# Nanobody substitutions at the interface with RaiA

The target was the ribosome-associated translation inhibitor RaiA from Pseudomonadota.

Target sequence: MQIDIQARDFTLTEGLRAHVERRLRFALTRYRDCVRRITVRLADVNGPRRGADKRCLLQLRLNGLPDIIVEDIEADLYVAVDRAVSRARRTVERYQQRRRNPLNHPFQQGSDDWV

Starting nanobody, numbered sequentially rather than by an antibody scheme: QVQLVESGGGLVQAGGSLRLSCAASGLTSSILATAWFRRAPGKEREFVAAIIRVNGNTYYADSVKGRFTISRDHAKNTVSLQMNSLRPEDTAVYYCAAADSGVSFIIDVPEDYDYWGQGTRVTVSA

Predicted starting complex, target first:
Amino acid sequence: MQIDIQARDFTLTEGLRAHVERRLRFALTRYRDCVRRITVRLADVNGPRRGADKRCLLQLRLNGLPDIIVEDIEADLYVAVDRAVSRARRTVERYQQRRRNPLNHPFQQGSDDWV
Amino acid sequence: QVQLVESGGGLVQAGGSLRLSCAASGLTSSILATAWFRRAPGKEREFVAAIIRVNGNTYYADSVKGRFTISRDHAKNTVSLQMNSLRPEDTAVYYCAAADSGVSFIIDVPEDYDYWGQGTRVTVSA
Repeated sequence: MQIDIQARDFTLTEGLRAHVERRLRFALTRYRDCVRRITVRLADVNGPRRGADKRCLLQLRLNGLPDIIVEDIEADLYVAVDRAVSRARRTVERYQQRRRNPLNHPFQQGSDDWV
Repeated sequence: QVQLVESGGGLVQAGGSLRLSCAASGLTSSILATAWFRRAPGKEREFVAAIIRVNGNTYYADSVKGRFTISRDHAKNTVSLQMNSLRPEDTAVYYCAAADSGVSFIIDVPEDYDYWGQGTRVTVSA
């Protein structure tokens, strides 16, 4: 699972980089077999709420599956990251459940290491 | 708070071209992505193409890759779908859809998109 972090109009500190990588790995390591690459774009923007101007945009590239896009905008960049990562985890879970078909037993899936 | 209006549909012969447009109005700065879906008679909605506002990345269904091009006009808040080498199986109602900022969505899942247009009919005759 490869992580690429980009910042626009501010310095990407080592502390922020380490935080983003740690949060993503903690939330998504369970899905490392299907999440191939995560692109993180951090920026100052005009948000939907007054004072919410820090954006975290995640693009999750999956193995043989459509991309997942997640955006969160907050006043605090660390909060935007944390919430975007949580949304990403829930979206990956939803996508996995949809593809698994709730009526199928795990043994019938294409990958036996799944169960 | 966002309204989408499609235009450019019509009747065209196989091998021909059409250009669809999606005009967005309202709180358009909140749009993260715009996509086209289509529904043929008796079928479910099918993903066609999408463009992400922030980075300009584009996505295409395999059935249209190389024939269709999605593009965005920043000045007009308009997303276009150039459809070349049209085939009878491209006959459908084409819908513009948008995903709002501050959400998560799967590119080809129609239920993940927040705003929808009324649709424009495209008919491709043999």

All structures and binding effects described here were predicted by computation, and none was measured experimentally.

## CDR3 along the target's strand and helix

The first mutant, A99V/S101R/S104A, showed much stronger predicted binding than the starting design. In CDR3, Ala104 kept the packing against target Val70 but gave up the serine's hydrogen bond to target Thr91, suggesting that a small nonpolar group sufficed there. Arg101, like the serine before it, only grazed target Glu71 and Ile73, and position 99 had no persistent contact in either form. The gain could not be assigned to one substitution, and all three were carried forward.

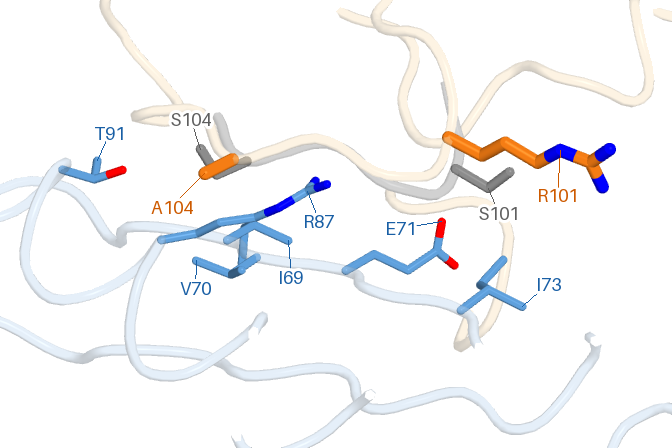
S104A and S101R, with old side chains in gray, new ones in orange, and target residues including Val70, Glu71 and Thr91 in blue. Here and below, any dashes link polar atoms that lie close in one sampled model; some don't hold up in repeat predictions, and the text doesn't count them.

I106Y was expected to reduce affinity sharply relative to the best design so far. Binder Ile106 had rested against Ile68 on the target's strand and Thr91 and Tyr95 on its helix. The mutant could not be placed reliably on the target, perhaps because a rigid ring fitted poorly between these elements.

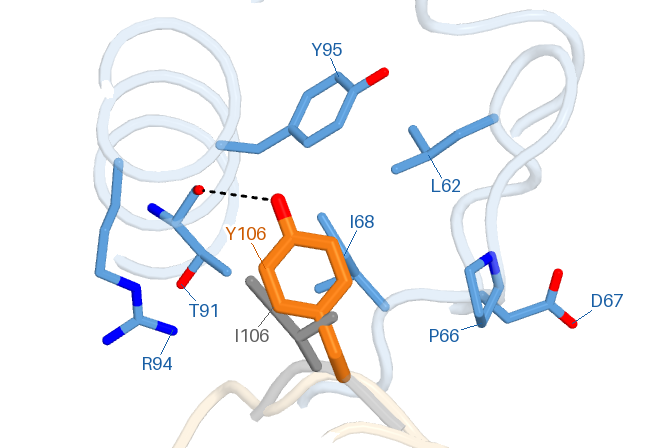
I106Y beside target Ile68, Thr91 and Tyr95.

## CDR2 and CDR3 around the target's Pro66–Asp67 loop

Y59M/D108A strengthened predicted binding and became the best design so far. In CDR2, Met59 lost the tyrosine's hydrogen bonds to target Gln59 and Asp67, but still lay against Asp67 and reached target Ile69, as did binder Ile52. Ala108 preserved the contact with target Pro66. Added nonpolar packing or removal of a negative charge near the acidic loop may have helped, although the substitutions were not separated.

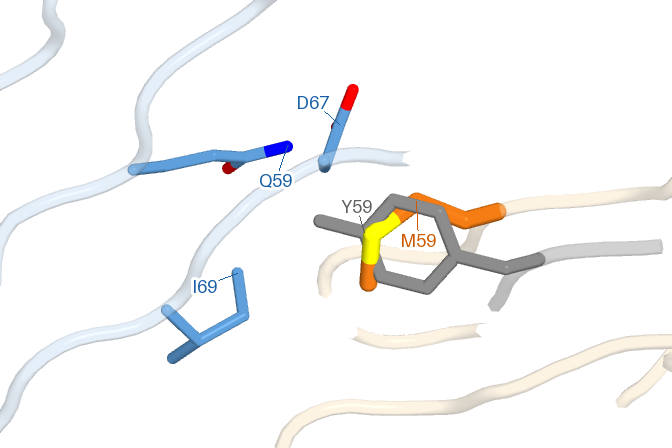
Y59M with target Gln59, Asp67 and Ile69.

With V54L/G102T/I106T, predicted binding was far weaker. Previously, binder Val54 had touched target Arg55, the Gly102 backbone had hydrogen-bonded to target Glu71 and Arg87, and Ile106 had met the helix. No dependable complex emerged for the mutant, so the cause remained unresolved.

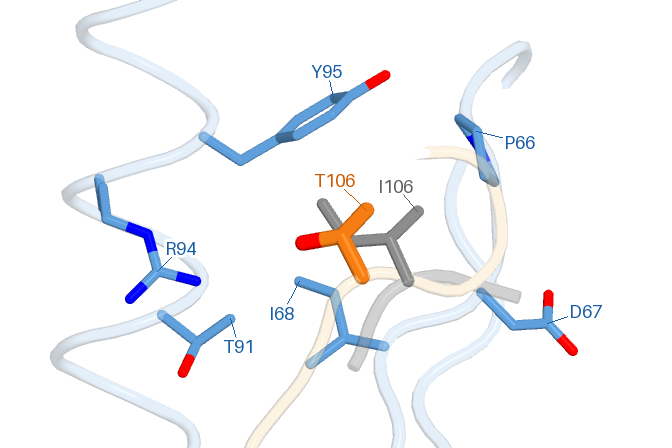
I106T near target Ile68, Thr91 and Tyr95.

M59T/D112E left expected affinity essentially unchanged and was not adopted. The shorter Thr59 only brushed target Gln59 and Asp67, while binder Ile107 picked up contact with target Ile69. Glu112 maintained the aspartate's salt bridge to target Arg94, suggesting that either acidic side chain could serve.

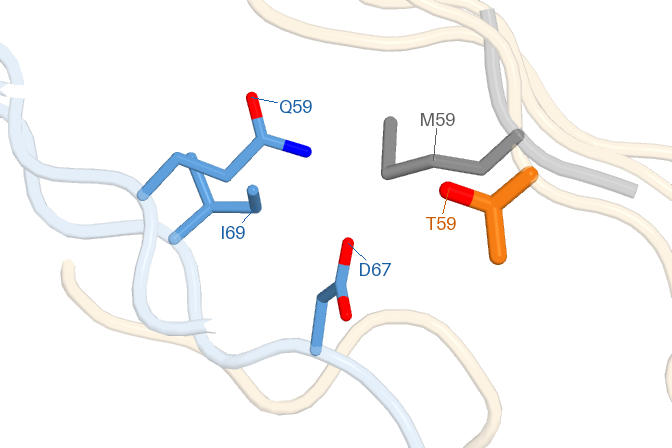
M59T alongside target Gln59, Asp67 and Ile69.

## The central CDR3 segment and neighbouring CDR2

V54I/I106W greatly weakened predicted binding. Both side chains made additional contacts: Ile54 with target Leu57, and Trp106 with target Leu62, Pro66 and Ile68. However, the salt bridge from binder Asp112 to target Arg94 disappeared. Accommodating the large indole may have cost more than the added packing supplied.

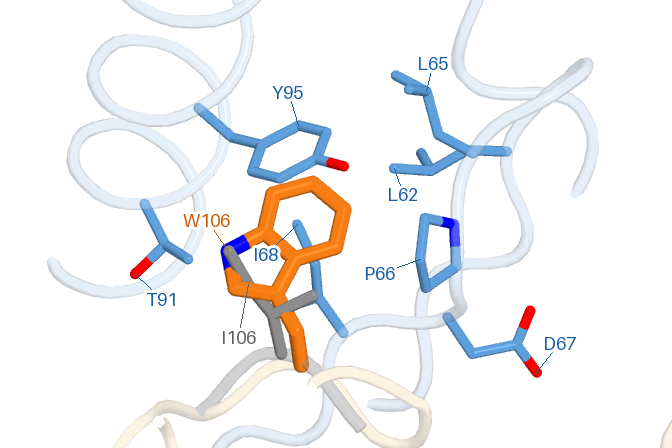
I106W among target Leu62, Pro66, Ile68, Thr91 and Tyr95.

The single substitution V103S was expected to enhance affinity substantially and was carried forward. Both residues formed a main-chain hydrogen bond with target Glu71, but with serine present, neighbouring Ala104 also settled against target Arg87. A small polar side chain plausibly suited these charged surroundings better than branched, nonpolar valine.

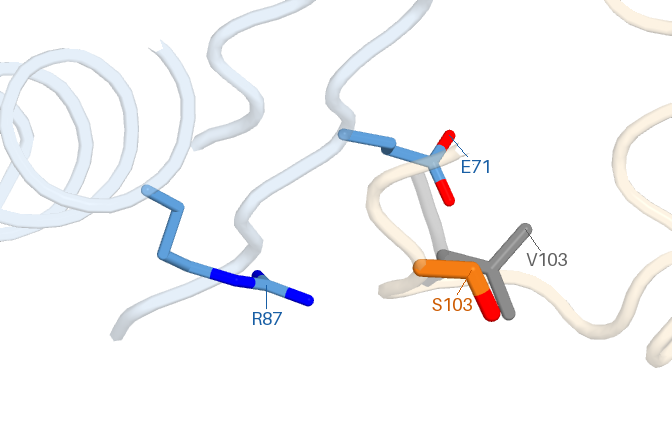
V103S with target Glu71 and Arg87.

For G102K/I106F, predicted binding fell far below that of the best design so far. Lys102 kept the backbone hydrogen bond to target Arg87 but lost the one to Glu71, while Phe106 added contact with target Ile68. The nanobody shifted, separating its Ser103, Ala104 and Val109 from their respective partners, target Glu71, Arg87 and Arg98. Either the loss of glycine's flexibility or the bulk of the ring could have displaced the loop.

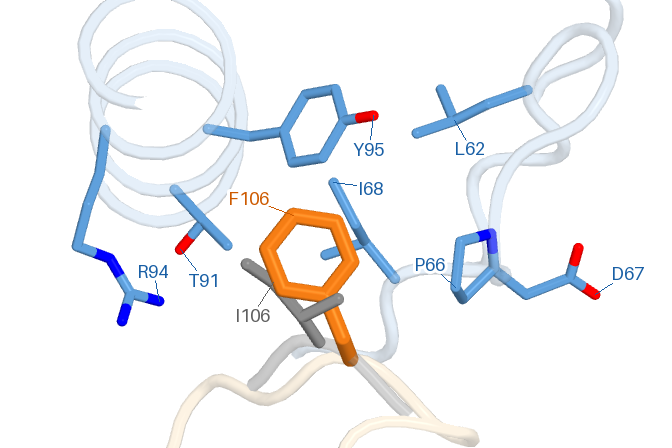
I106F beside target Ile68, Thr91 and Tyr95.

N57Y/S103Y gave much weaker predicted binding. Tyr57 retained the asparagine's hydrogen bond to target Gln59, packed against that residue and added a bond to target Asp67. Tyr103 kept the main-chain bond to target Glu71, but binder Ala104 lost its contact with target Arg87, possibly through crowding by the adjacent ring.

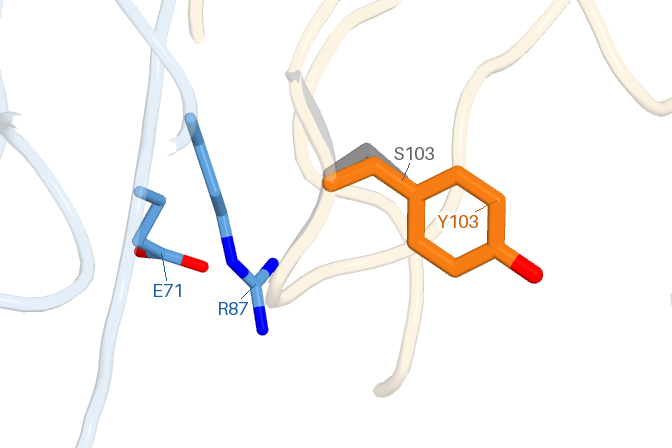
S103Y near target Glu71 and Arg87.

S103K/I106D was expected to reduce affinity severely. Lys103 preserved the backbone pairing with target Glu71, whereas Asp106 exchanged packing on target Thr91 and Tyr95 for a salt bridge to Arg98. The ion pair may have been a poor replacement for nonpolar contact, though the long lysine could also have contributed.

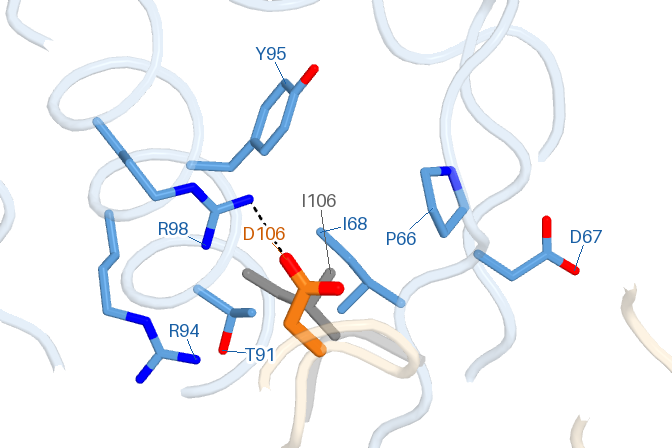
I106D with target Thr91, Tyr95 and Arg98.

The mutant R101K/S103L/E111R was predicted to bind far more weakly. Lys101 lost the arginine's glancing contacts, and although Leu103 still paired with target Glu71, binder Gly102 no longer bonded to target Arg87. Arg111 replaced a glutamate near target Arg98 with a like charge, and binder Val109 lost its packing there. Both repulsion and bulk at position 103 were plausible causes.

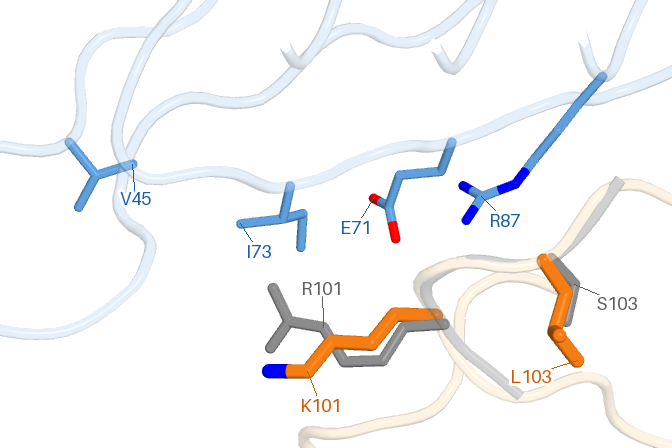
S103L and R101K with target Val45, Glu71, Ile73 and Arg87.

N57Y alone made no appreciable difference to predicted binding, and Asn57 was retained. The tyrosine again added packing on target Gln59 and a hydrogen bond to Asp67, while binder Ile52 lost contact with target Ile69. This neutral result pointed to S103Y as the main liability in N57Y/S103Y.

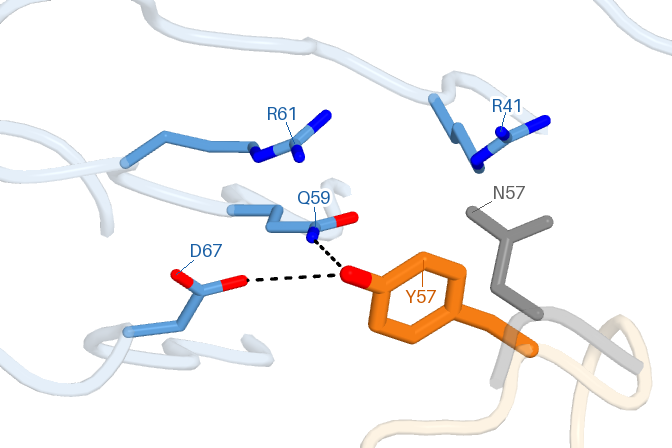
N57Y among target Arg41, Gln59, Arg61 and Asp67.

## The CDR3 backbone pairing and its flanks

M59Y/F105L/I107P caused a large drop in expected affinity. Tyr59 restored hydrogen bonds to target Gln59 and Asp67, and Leu105 kept the phenylalanine's backbone bond and packing with target Ile69. Pro107 packed on Ile69 too, but lost the isoleucine's main-chain bond to target Asp67, and the binder moved. Proline has no amide hydrogen to donate, making it a likely, though unproven, cause.

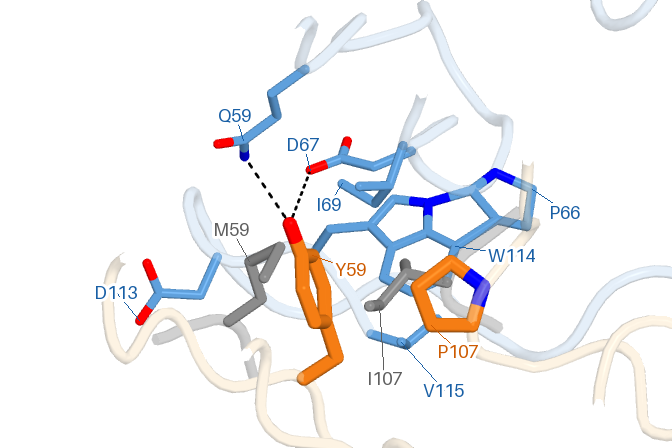
M59Y and I107P with target Gln59, Pro66, Asp67 and Ile69.

With I107Y/D112Q, predicted binding was weaker. Tyr107 maintained the packing on target Pro66 and Asp67 and the backbone bond, but neutral Gln112 lost the salt bridge to target Arg94. The nanobody also changed position, and its Met59 and Val109 lost their packing. The result was consistent with a useful charge at position 112, without excluding an effect of the tyrosine.

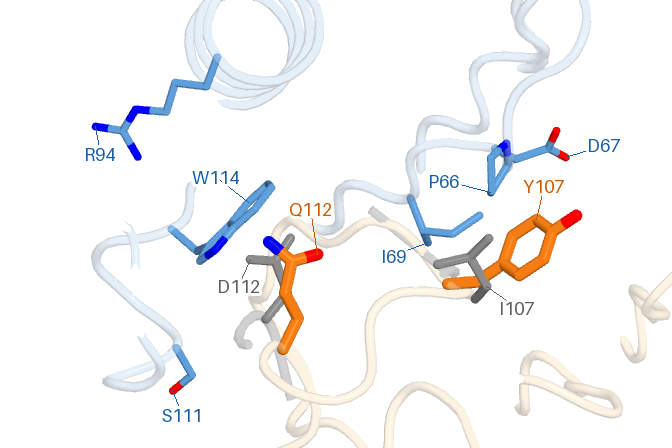
I107Y and D112Q near target Pro66, Asp67 and Arg94.

R101N/I106Y/V109E was expected to reduce affinity greatly. Asn101 remained marginal to the interface, and Glu109 added a salt bridge while still lying against target Arg98. In a shifted complex, Tyr106 gained contacts with target Leu62, Pro66 and Ile68 but left Thr91. The accompanying substitutions thus failed to rescue a tyrosine that had already fared badly alone.

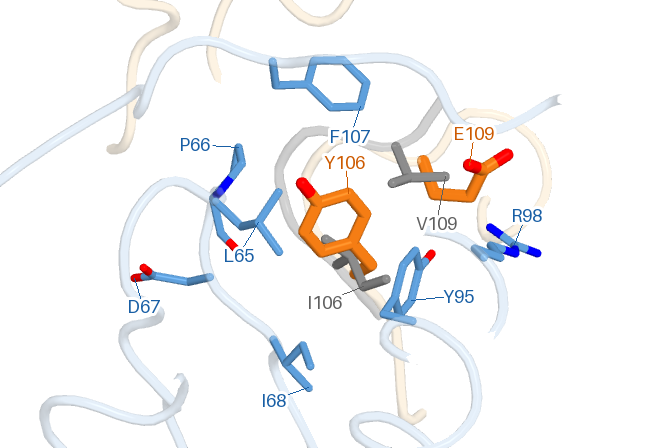
I106Y and V109E with target Pro66, Ile68, Tyr95 and Arg98.

For A104Q/F105M/I106H, predicted binding was much weaker. The original binder residues had formed a continuous patch, with Ala104 against target Val70 and Arg87, Phe105 on target Ile69, and Ile106 on the helix. Larger or more polar groups may have disrupted this fit, but the modelled arrangement was too uncertain to show how.

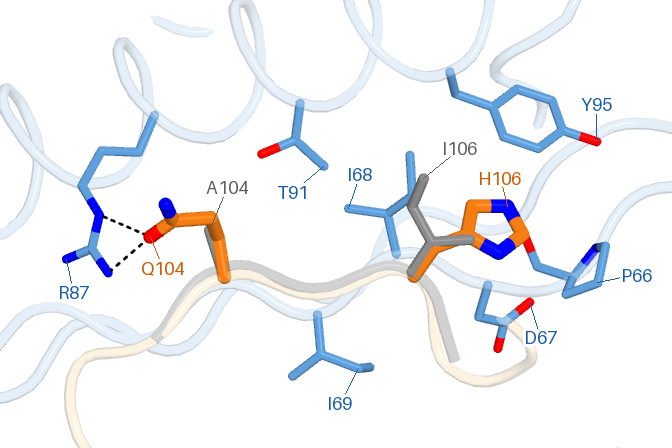
I106H and A104Q beside target Ile68, Arg87, Thr91 and Tyr95.

N57L/S103Y weakened predicted binding considerably. Leu57 replaced the hydrogen bond to target Gln59 with simple packing. Tyr103 lost the main-chain bond to target Glu71 and only skimmed the surface, while binder Val109 parted from target Arg98. This agreed with the earlier evidence against tyrosine at position 103, although the leucine's share was unknown.

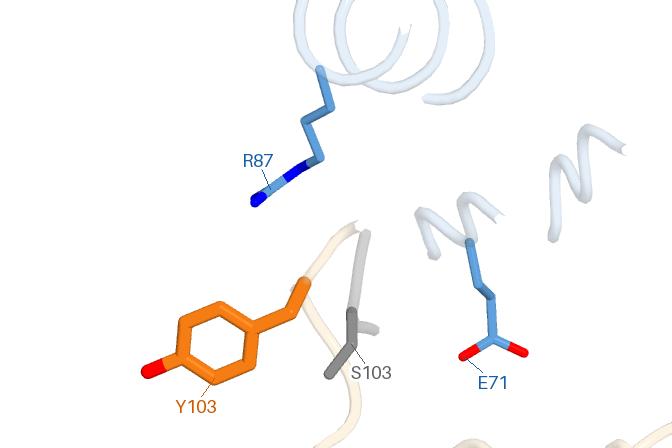
S103Y alongside target Glu71 and Arg87.

## The interface as a whole

The best design overall carried A99V/S101R/S104A, Y59M/D108A and V103S. Its interface was modelled with confidence, and its predicted binding was much stronger than that of the starting nanobody.

Final sequence: QVQLVESGGGLVQAGGSLRLSCAASGLTSSILATAWFRRAPGKEREFVAAIIRVNGNTMYADSVKGRFTISRDHAKNTVSLQMNSLRPEDTAVYYCAAVDRGSAFIIAVPEDYDYWGQGTRVTVSA

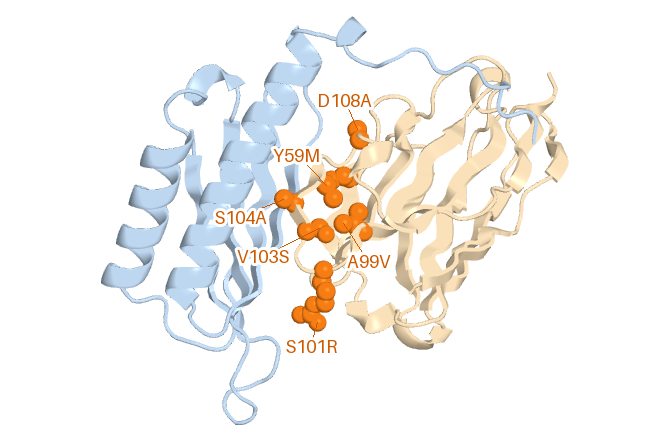
The whole final complex, with the target in pale blue, the binder in pale orange and side chains that differ from the start as orange spheres.

The predictions favored a CDR3 whose backbone paired with target Glu71, Ile69 and Asp67 through binder positions 103, 105 and 107. Small residues suited the start of this segment: Gly102, Ala104 and, most clearly, Ser103. Nonpolar side chains followed, with Phe105 on target Ile69, Ile106 on target Thr91 and Tyr95, Ile107 and Ala108 at target Pro66, and Val109 on target Arg98. An acidic residue at binder position 112 complemented target Arg94. CDR2 appeared more tolerant, accepting asparagine or tyrosine at 57 and methionine or threonine at 59.

The predictions disfavored bulky residues at binder position 103 and every mutant that replaced Ile106, although only tyrosine was tested there alone. On less direct evidence, they also argued against proline at 107, a positive charge at 111 and loss of the charge at 112. Additional contacts did not by themselves enhance expected affinity, and the favored designs preserved the close fit of CDR3 along the target's strand and helix.